# Mutations in a minibinder designed against an Acidithiobacillus OmpA family protein

## Sequences and binding site

Target, an OmpA family protein from Acidithiobacillus: MKKSAYQLLLLAGASFGLAACAPVHYHYCDLNCWHKPKPVPVKPVAPPPPAKIIAPVEHFVLQSKPVTIRGVNFTTNSSKLMTADIAVLDSAARFALKHPTAILLVKGYCSKTGSYKYNLGLSQERAASVAHYLMGRGVPNYRIITRGYSWEDPVASNATREGRFLNQRVVIDTSIKVRKSVP

Starting minibinder, 68 residues: GEEEYENLPKTRENLRKLAREIKALVKKITERRENGEDDDEDEMDKLFDELFYKFVAHNEMSEALKKQ

Backbone model:
Amino acid sequence: MKKSAYQLLLLAGASFGLAACAPVHYHYCDLNCWHKPKPVPVKPVAPPPPAKIIAPVEHFVLQSKPVTIRGVNFTTNSSKLMTADIAVLDSAARFALKHPTAILLVKGYCSKTGSYKYNLGLSQERAASVAHYLMGRGVPNYRIITRGYSWEDPVASNATREGRFLNQRVVIDTSIKVRKSVP
Amino acid sequence: GEEEYENLPKTRENLRKLAREIKALVKKITERRENGEDDDEDEMDKLFDELFYKFVAHNEMSEALKKQ
Repeated sequence: MKKSAYQLLLLAGASFGLAACAPVHYHYCDLNCWHKPKPVPVKPVAPPPPAKIIAPVEHFVLQSKPVTIRGVNFTTNSSKLMTADIAVLDSAARFALKHPTAILLVKGYCSKTGSYKYNLGLSQERAASVAHYLMGRGVPNYRIITRGYSWEDPVASNATREGRFLNQRVVIDTSIKVRKSVP
Repeated sequence: GEEEYENLPKTRENLRKLAREIKALVKKITERRENGEDDDEDEMDKLFDELFYKFVAHNEMSEALKKQ
């Protein structure tokens, strides 16, 4: 379709064009000259610990309710999102944008085929694919935590093709704040 | 909405019913996108909200059944 301005910018950013692919981690000068990049990471500031309880409640407290979002699955050996996954992920992204304090734990899983170590990598890639989609929908990076679990915690039999498909998944754990009446 | 699911009996049959409803809603959203019938942003937003709150209800019912 169209090459993004960033693609053209990256080609111009590799101004020497000497390497077939610019190293992912490259160095350049001040104002696009030959210097090591000066990373200016604006790390999210950790919130300070909350103060102790001072006053009685007003009839409500905010209580966290856990939410697990399922229905994100993958074909064998793949971390590519399928069309049904997108519907679920857009729902998750919409929630995250409406709830700016929510943290999304994106947990990747595999079926029990091949080696544990291989599947640890694949499950992390599945989690990363989901995280990248959510970031593309506007969810900030610092609110997304990814983790691969290989073939841990199967939800179906690994002996059947259908069961393996159900295990080849990403699960998103998050929470919502709800009001709870206090006596 | 959310209240509707808080009043359902917490049974494995109702948990499976919620799971089926989630699947059906995902299918509905996916088909609308594949058919180019997703232009009404307000309607699509309602479907996404409904899907999320079905996940909330499913999780609450699943947790309650584990305590039994």

The site on the target combines a helical face, running from Thr83 to Lys98, with a strand from Lys65 to Ile69 and the adjoining loop residue Arg70. The binder meets it with two helices and a loop near its amino terminus. All structures and binding effects described here are computed, and none has been measured. Each design is compared with the parent sequence, meaning the best design up to that point.

## Helix 1 and the hydrophobic centre

The first design, Thr30Ser, alters a helix 1 residue that rests against the target's Thr83. Introduced into the parent sequence, the mutation is predicted to impair binding. Ser30 only grazes Thr83, Ala84 and Ala87, probably because it lacks threonine's methyl group. Thr30 is retained.

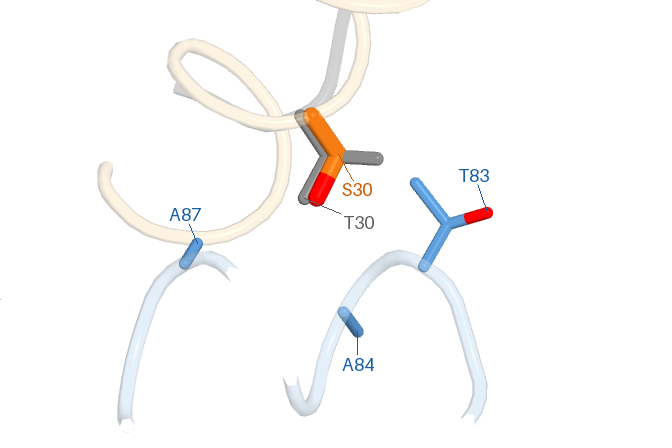
Thr30Ser beside the target's Thr83, Ala84 and Ala87, with the old side chain gray, the new one orange and target residues blue. These views use one predicted model apiece and draw its polar contacts as dashes; the text follows the consensus of the predictions, so the two can differ.

Leu51Phe replaces a helix 2 leucine that packs against the target's Ser91. The variant is modelled as a severely compromised binder. No reliable bound arrangement emerges, which suggests that a rigid ring is too bulky for this space against the target helix.

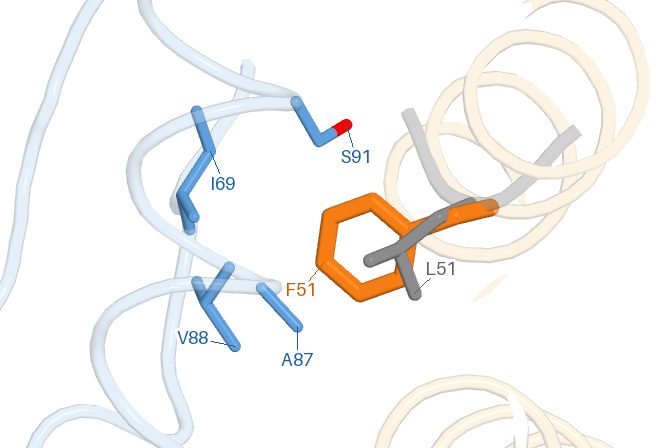
Leu51Phe with the target's Ile69, Ala87, Val88 and Ser91.

Phe55Glu changes a helix 2 ring lying on the target's Ile69, Arg70 and Val88. This variant is expected to engage the target far less strongly than the parent sequence. Its placement is uncertain. Although Arg70 offers a positive charge nearby, burying a carboxylate against isoleucine and valine is likely to be costly.

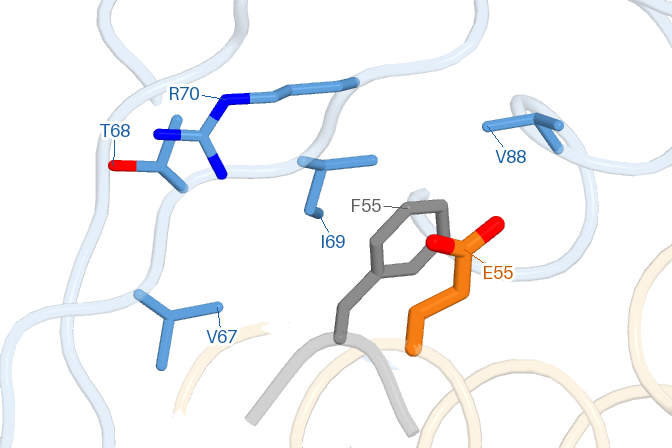
Phe55Glu with the target's Val67 to Arg70 and Val88.

Val26Ile adds one carbon to a helix 1 residue that touches the target's Ala84 and Val88. The mutation boosts predicted binding. Ile26 has the same two partners and may simply fill the space between them more completely. This design becomes the parent sequence.

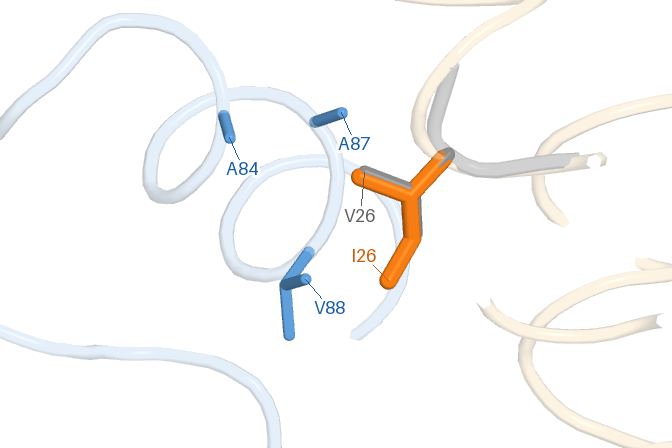
Val26Ile with the target's Ala84, Ala87 and Val88.

Phe55Leu returns to the ring on the target's Ile69, Arg70 and Val88. The variant behaves computationally as an improved binder. Leu55 itself packs only on Val88, but the binder's Ile26 and Leu51 now reach Ala87, and its Glu2 pairs with Lys65. Hydrogen bonds from the backbone of Phe48 and Phe52 to Ser91 disappear, as does the contact of Val56 with Val67. A smaller side chain that remains hydrophobic, unlike glutamate, may let both helices settle against the target. Leu55 is carried forward.

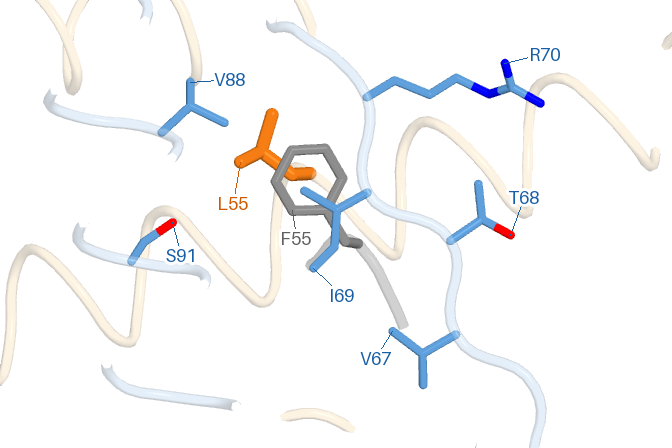
Phe55Leu with the target's Val67 to Arg70, Val88 and Ser91.

## Helix 2, from the strand edge to the target helix

Asn59Gln lengthens a side chain that packs on the target's Thr68 and hydrogen-bonds to Arg70. The variant is predicted to bind much less strongly than the parent sequence. Gln59 touches both residues but loses the hydrogen bond, and the binder shifts, making new contacts with Ser91, Arg94 and Lys98 while giving up others, including the one with Thr83. The extra methylene probably carries the amide too far for the strand edge.

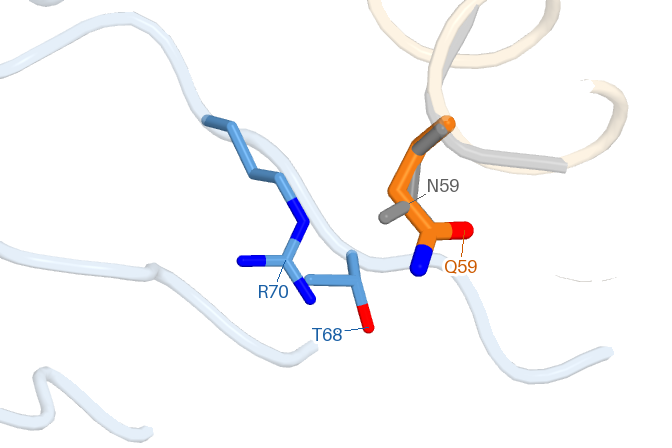
Asn59Gln with the target's Thr68 and Arg70.

Phe52Asp replaces a ring nestled among the target's Ile69, Ser91, Ala92 and Phe95. In the model, this mutation sharply impairs binding. The variant has no well-defined docking position. Aspartate presumably leaves the largely hydrophobic hollow between strand and helix unfilled, and adds a charge that is hard to bury.

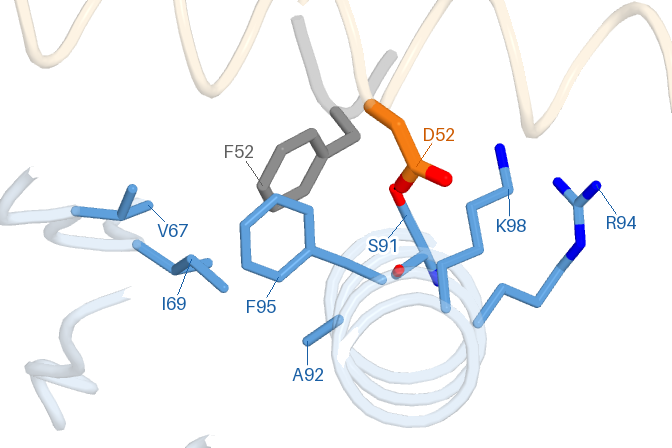
Phe52Asp with nearby target residues, including Ile69, Ser91, Ala92 and Phe95.

Asp45Ser+Leu51Phe changes an aspartate that packs and forms a salt bridge with the target's Arg94, and a leucine now lying on Ala87 and Ser91. The variant is predicted to be a badly compromised binder, and no dependable complex is obtained. Leu51Phe alone had a similar effect in an earlier parent, so the ring may be sufficient explanation. The cost of removing the salt bridge cannot be separated from it.

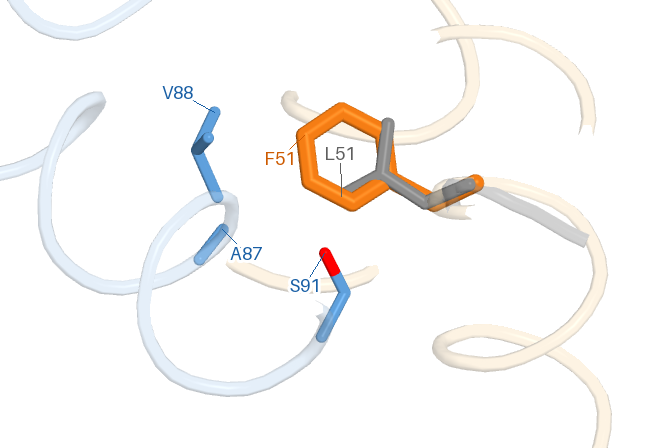
Leu51Phe with the target's Ala87, Val88 and Ser91.

## The amino-terminal loop and the flanks of the interface

Glu6Asp shortens a loop residue that forms a salt bridge with the target's Lys65. The variant is expected to engage the target about as strongly as the parent sequence. Asp6 has no lasting partner, and the binder's Glu2 also lets go of Lys65, so these exposed ion pairs appear to contribute little. Glu6 is kept.

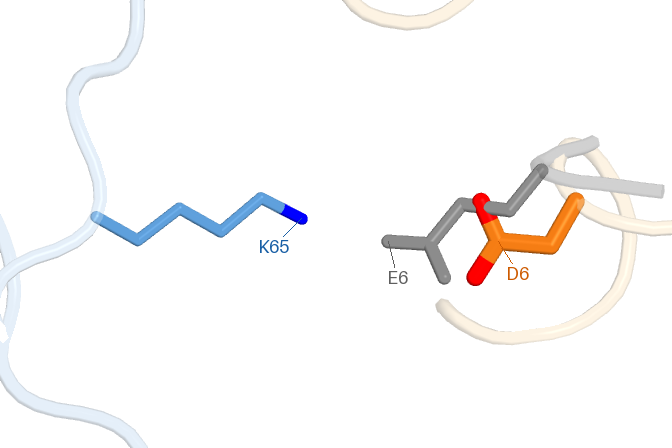
Glu6Asp with the target's Lys65.

Ile26Tyr places an aromatic ring where isoleucine packs on the target's Ala84, Ala87 and Val88. The mutation greatly weakens computed binding. Tyr26 makes no persistent contact and the binder moves, with Thr30 leaving Thr83 while Phe48 and Val56 pick up contacts. A patch that accommodates valine and isoleucine seems unable to accept a long ring with a polar tip.

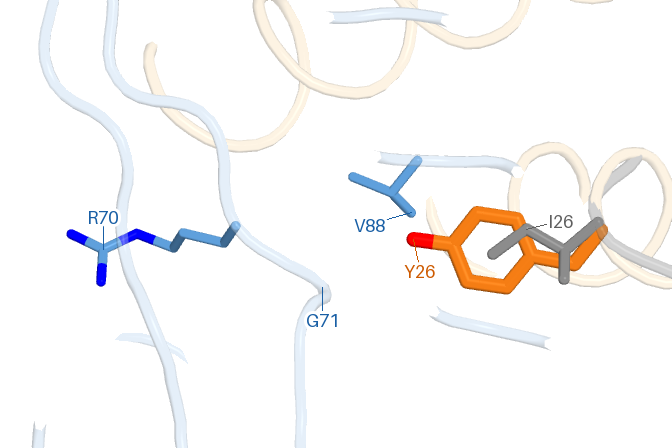
Ile26Tyr with the target's Arg70, Gly71 and Val88.

Arg32Met+Asn59Ser combines a helix 1 position that has no regular target partner with the asparagine on the target's Thr68 and Arg70. The variant is modelled as an improved binder. Met32 still makes no steady contact, whereas Ser59 keeps both of asparagine's interactions and adds a hydrogen bond to the Thr68 backbone. Elsewhere, Phe48 gains Ala87 and Arg94, and Asp45 pairs with Lys98, although Thr30, Asp45 and Asp49 lose some packing. A short hydroxyl side chain plausibly fits the strand edge better than an amide, but neither mutation is tested alone. Both enter the parent sequence.

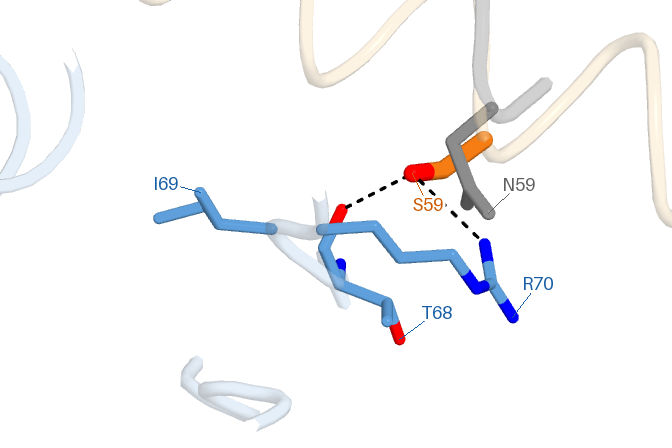
Asn59Ser with the target's Thr68, Ile69 and Arg70.

Tyr5Asp changes a loop residue with no stable contact on the target. Predicted binding is about as strong as that of the parent sequence. Asp5 likewise stays clear, and the neighbouring Glu6 loses its salt bridge to Lys65, again suggesting that this pair is dispensable. The mutation is not adopted.

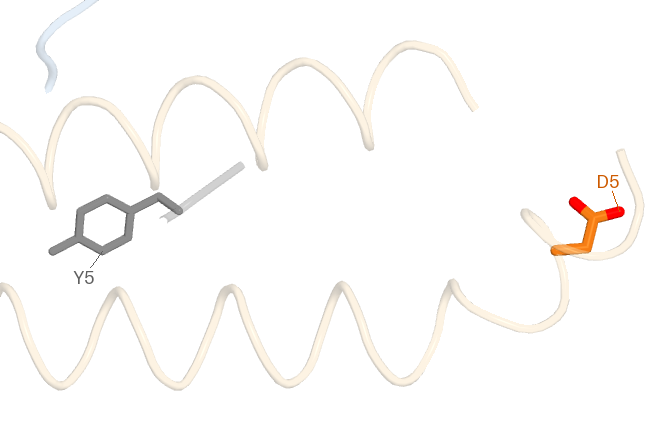
Tyr5Asp, with no target residue near enough to be drawn.

Glu3Asp shortens another loop residue that lacks a consistent target partner. In the parent sequence, this mutation is predicted to reduce binding. Asp3 has no such partner either, and the contacts do not explain the loss. Glu3 stays.

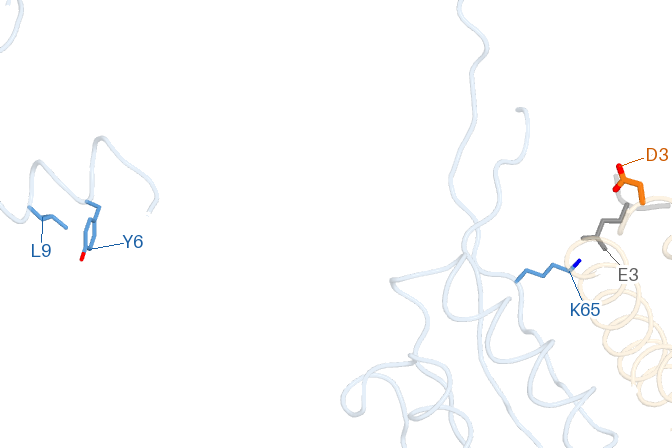
Glu3Asp with the target's Tyr6, Leu9 and Lys65.

## The charged rim and the Val67 contact

Arg33Phe+Val56Ser replaces a helix 1 arginine, which pairs with the target's Asp90 and lies near the like-charged Arg137, and a helix 2 valine that packs on Val67. The variant behaves in the calculation as a much poorer binder. It cannot be placed on the target with confidence. Any relief of repulsion from Arg137 seems to be outweighed by losing the salt bridge, the hydrophobic contact or both.

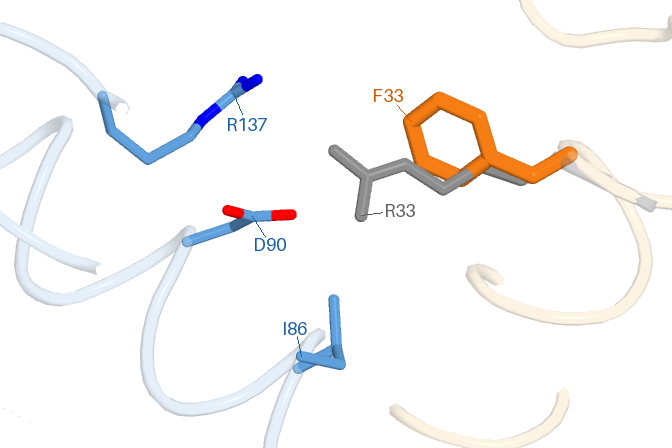
Arg33Phe with the target's Ile86, Asp90 and Arg137.

Glu60Tyr changes a helix 2 residue that forms a salt bridge with the target's Lys65. The variant is expected to engage the target less strongly than the parent sequence. Tyr60 packs on Lys65 and Pro66 and hydrogen-bonds to the Pro66 backbone, while the binder's Asp45 loses its pairing with Lys98. The new contacts apparently do not make up for the lost charge pairs, and Glu60 remains.

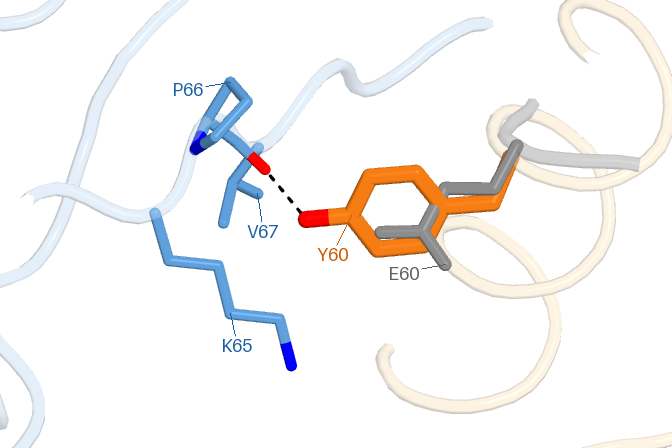
Glu60Tyr with the target's Lys65, Pro66 and Val67.

Val56Asp+Ser59Asn alters the valine on the target's Val67 and the serine that hydrogen-bonds to Thr68 and Arg70. Together, the mutations are predicted to impair binding severely, and no convincing complex results. Because earlier parents tolerate Asn59, a charge placed against Val67 is the likelier cause, although this design does not isolate it.

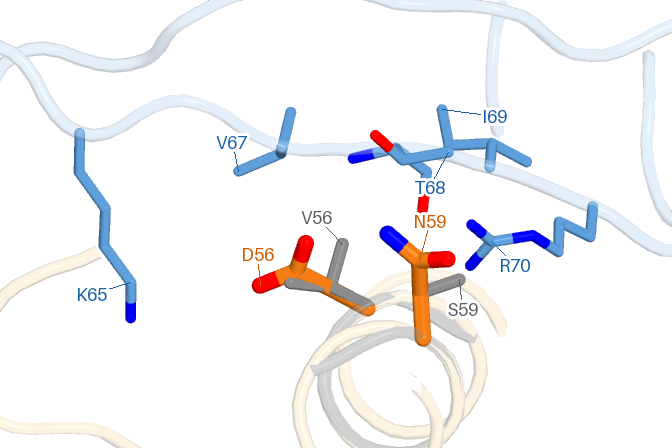
Val56Asp+Ser59Asn with the target's Lys65 and Val67 to Arg70.

Lys46Arg exchanges one basic residue for another at a helix 2 position with no sustained target contact. The variant is modelled as roughly equivalent to the parent sequence. Arg46 also finds no steady partner, consistent with a neutral surface change, and the pairing of the binder's Glu6 with Lys65 lapses again. The parent sequence is unchanged.

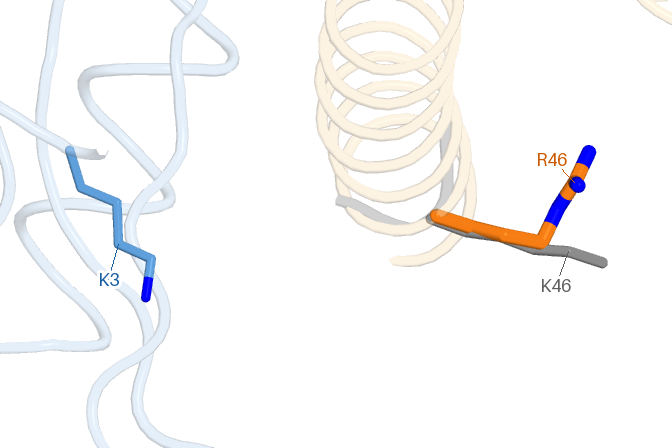
Lys46Arg with the target's Lys3.

## The interface as a whole

The best design carries Val26Ile+Arg32Met+Phe55Leu+Asn59Ser. Its interface is modelled with confidence, and it is predicted to bind far better than the starting design.

Final sequence: GEEEYENLPKTRENLRKLAREIKALIKKITEMRENGEDDDEDEMDKLFDELFYKLVAHSEMSEALKKQ

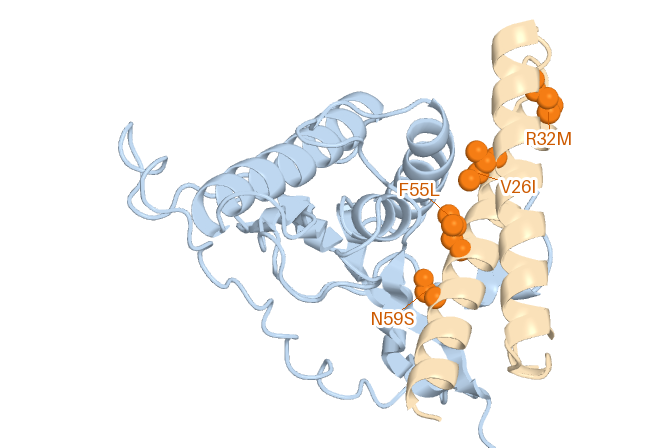
The final complex, with the target pale blue, the binder pale orange and side chains that differ from the start shown as orange spheres.

The predictions favor a closely fitted hydrophobic centre. On the binder, this means isoleucine at 26 against the target's Ala84, Ala87 and Val88, and leucines at 51 and 55 against Ala87, Ser91, Ile69 and Val88. Phe52 occupies the hollow by Ile69 and Phe95, Phe48 lies along the target helix, and Val56 covers Val67. Threonine is preferred to serine at 30. At the strand edge, the favored design has a small hydrogen-bonding residue at 59, with serine reaching the Thr68 backbone and Arg70.

Around this centre, the modelled interface matches the target's charges. The binder's Glu41, Asp45 and Asp49 face Arg94 and Lys98, Glu60 and Glu63 meet Lys65 and Arg70, and Arg33 pairs with Asp90. Of these, only position 60 is tested alone, and there glutamate is preferred to tyrosine. The salt bridges from the amino-terminal loop appear optional, although Glu3 is favored over aspartate for unclear reasons.

The predictions argue against aromatic rings at 26 and 51, acidic residues at 52 and 55, and glutamine at 59. Polar residues at 56 are also suspect, though the evidence comes only from double mutations.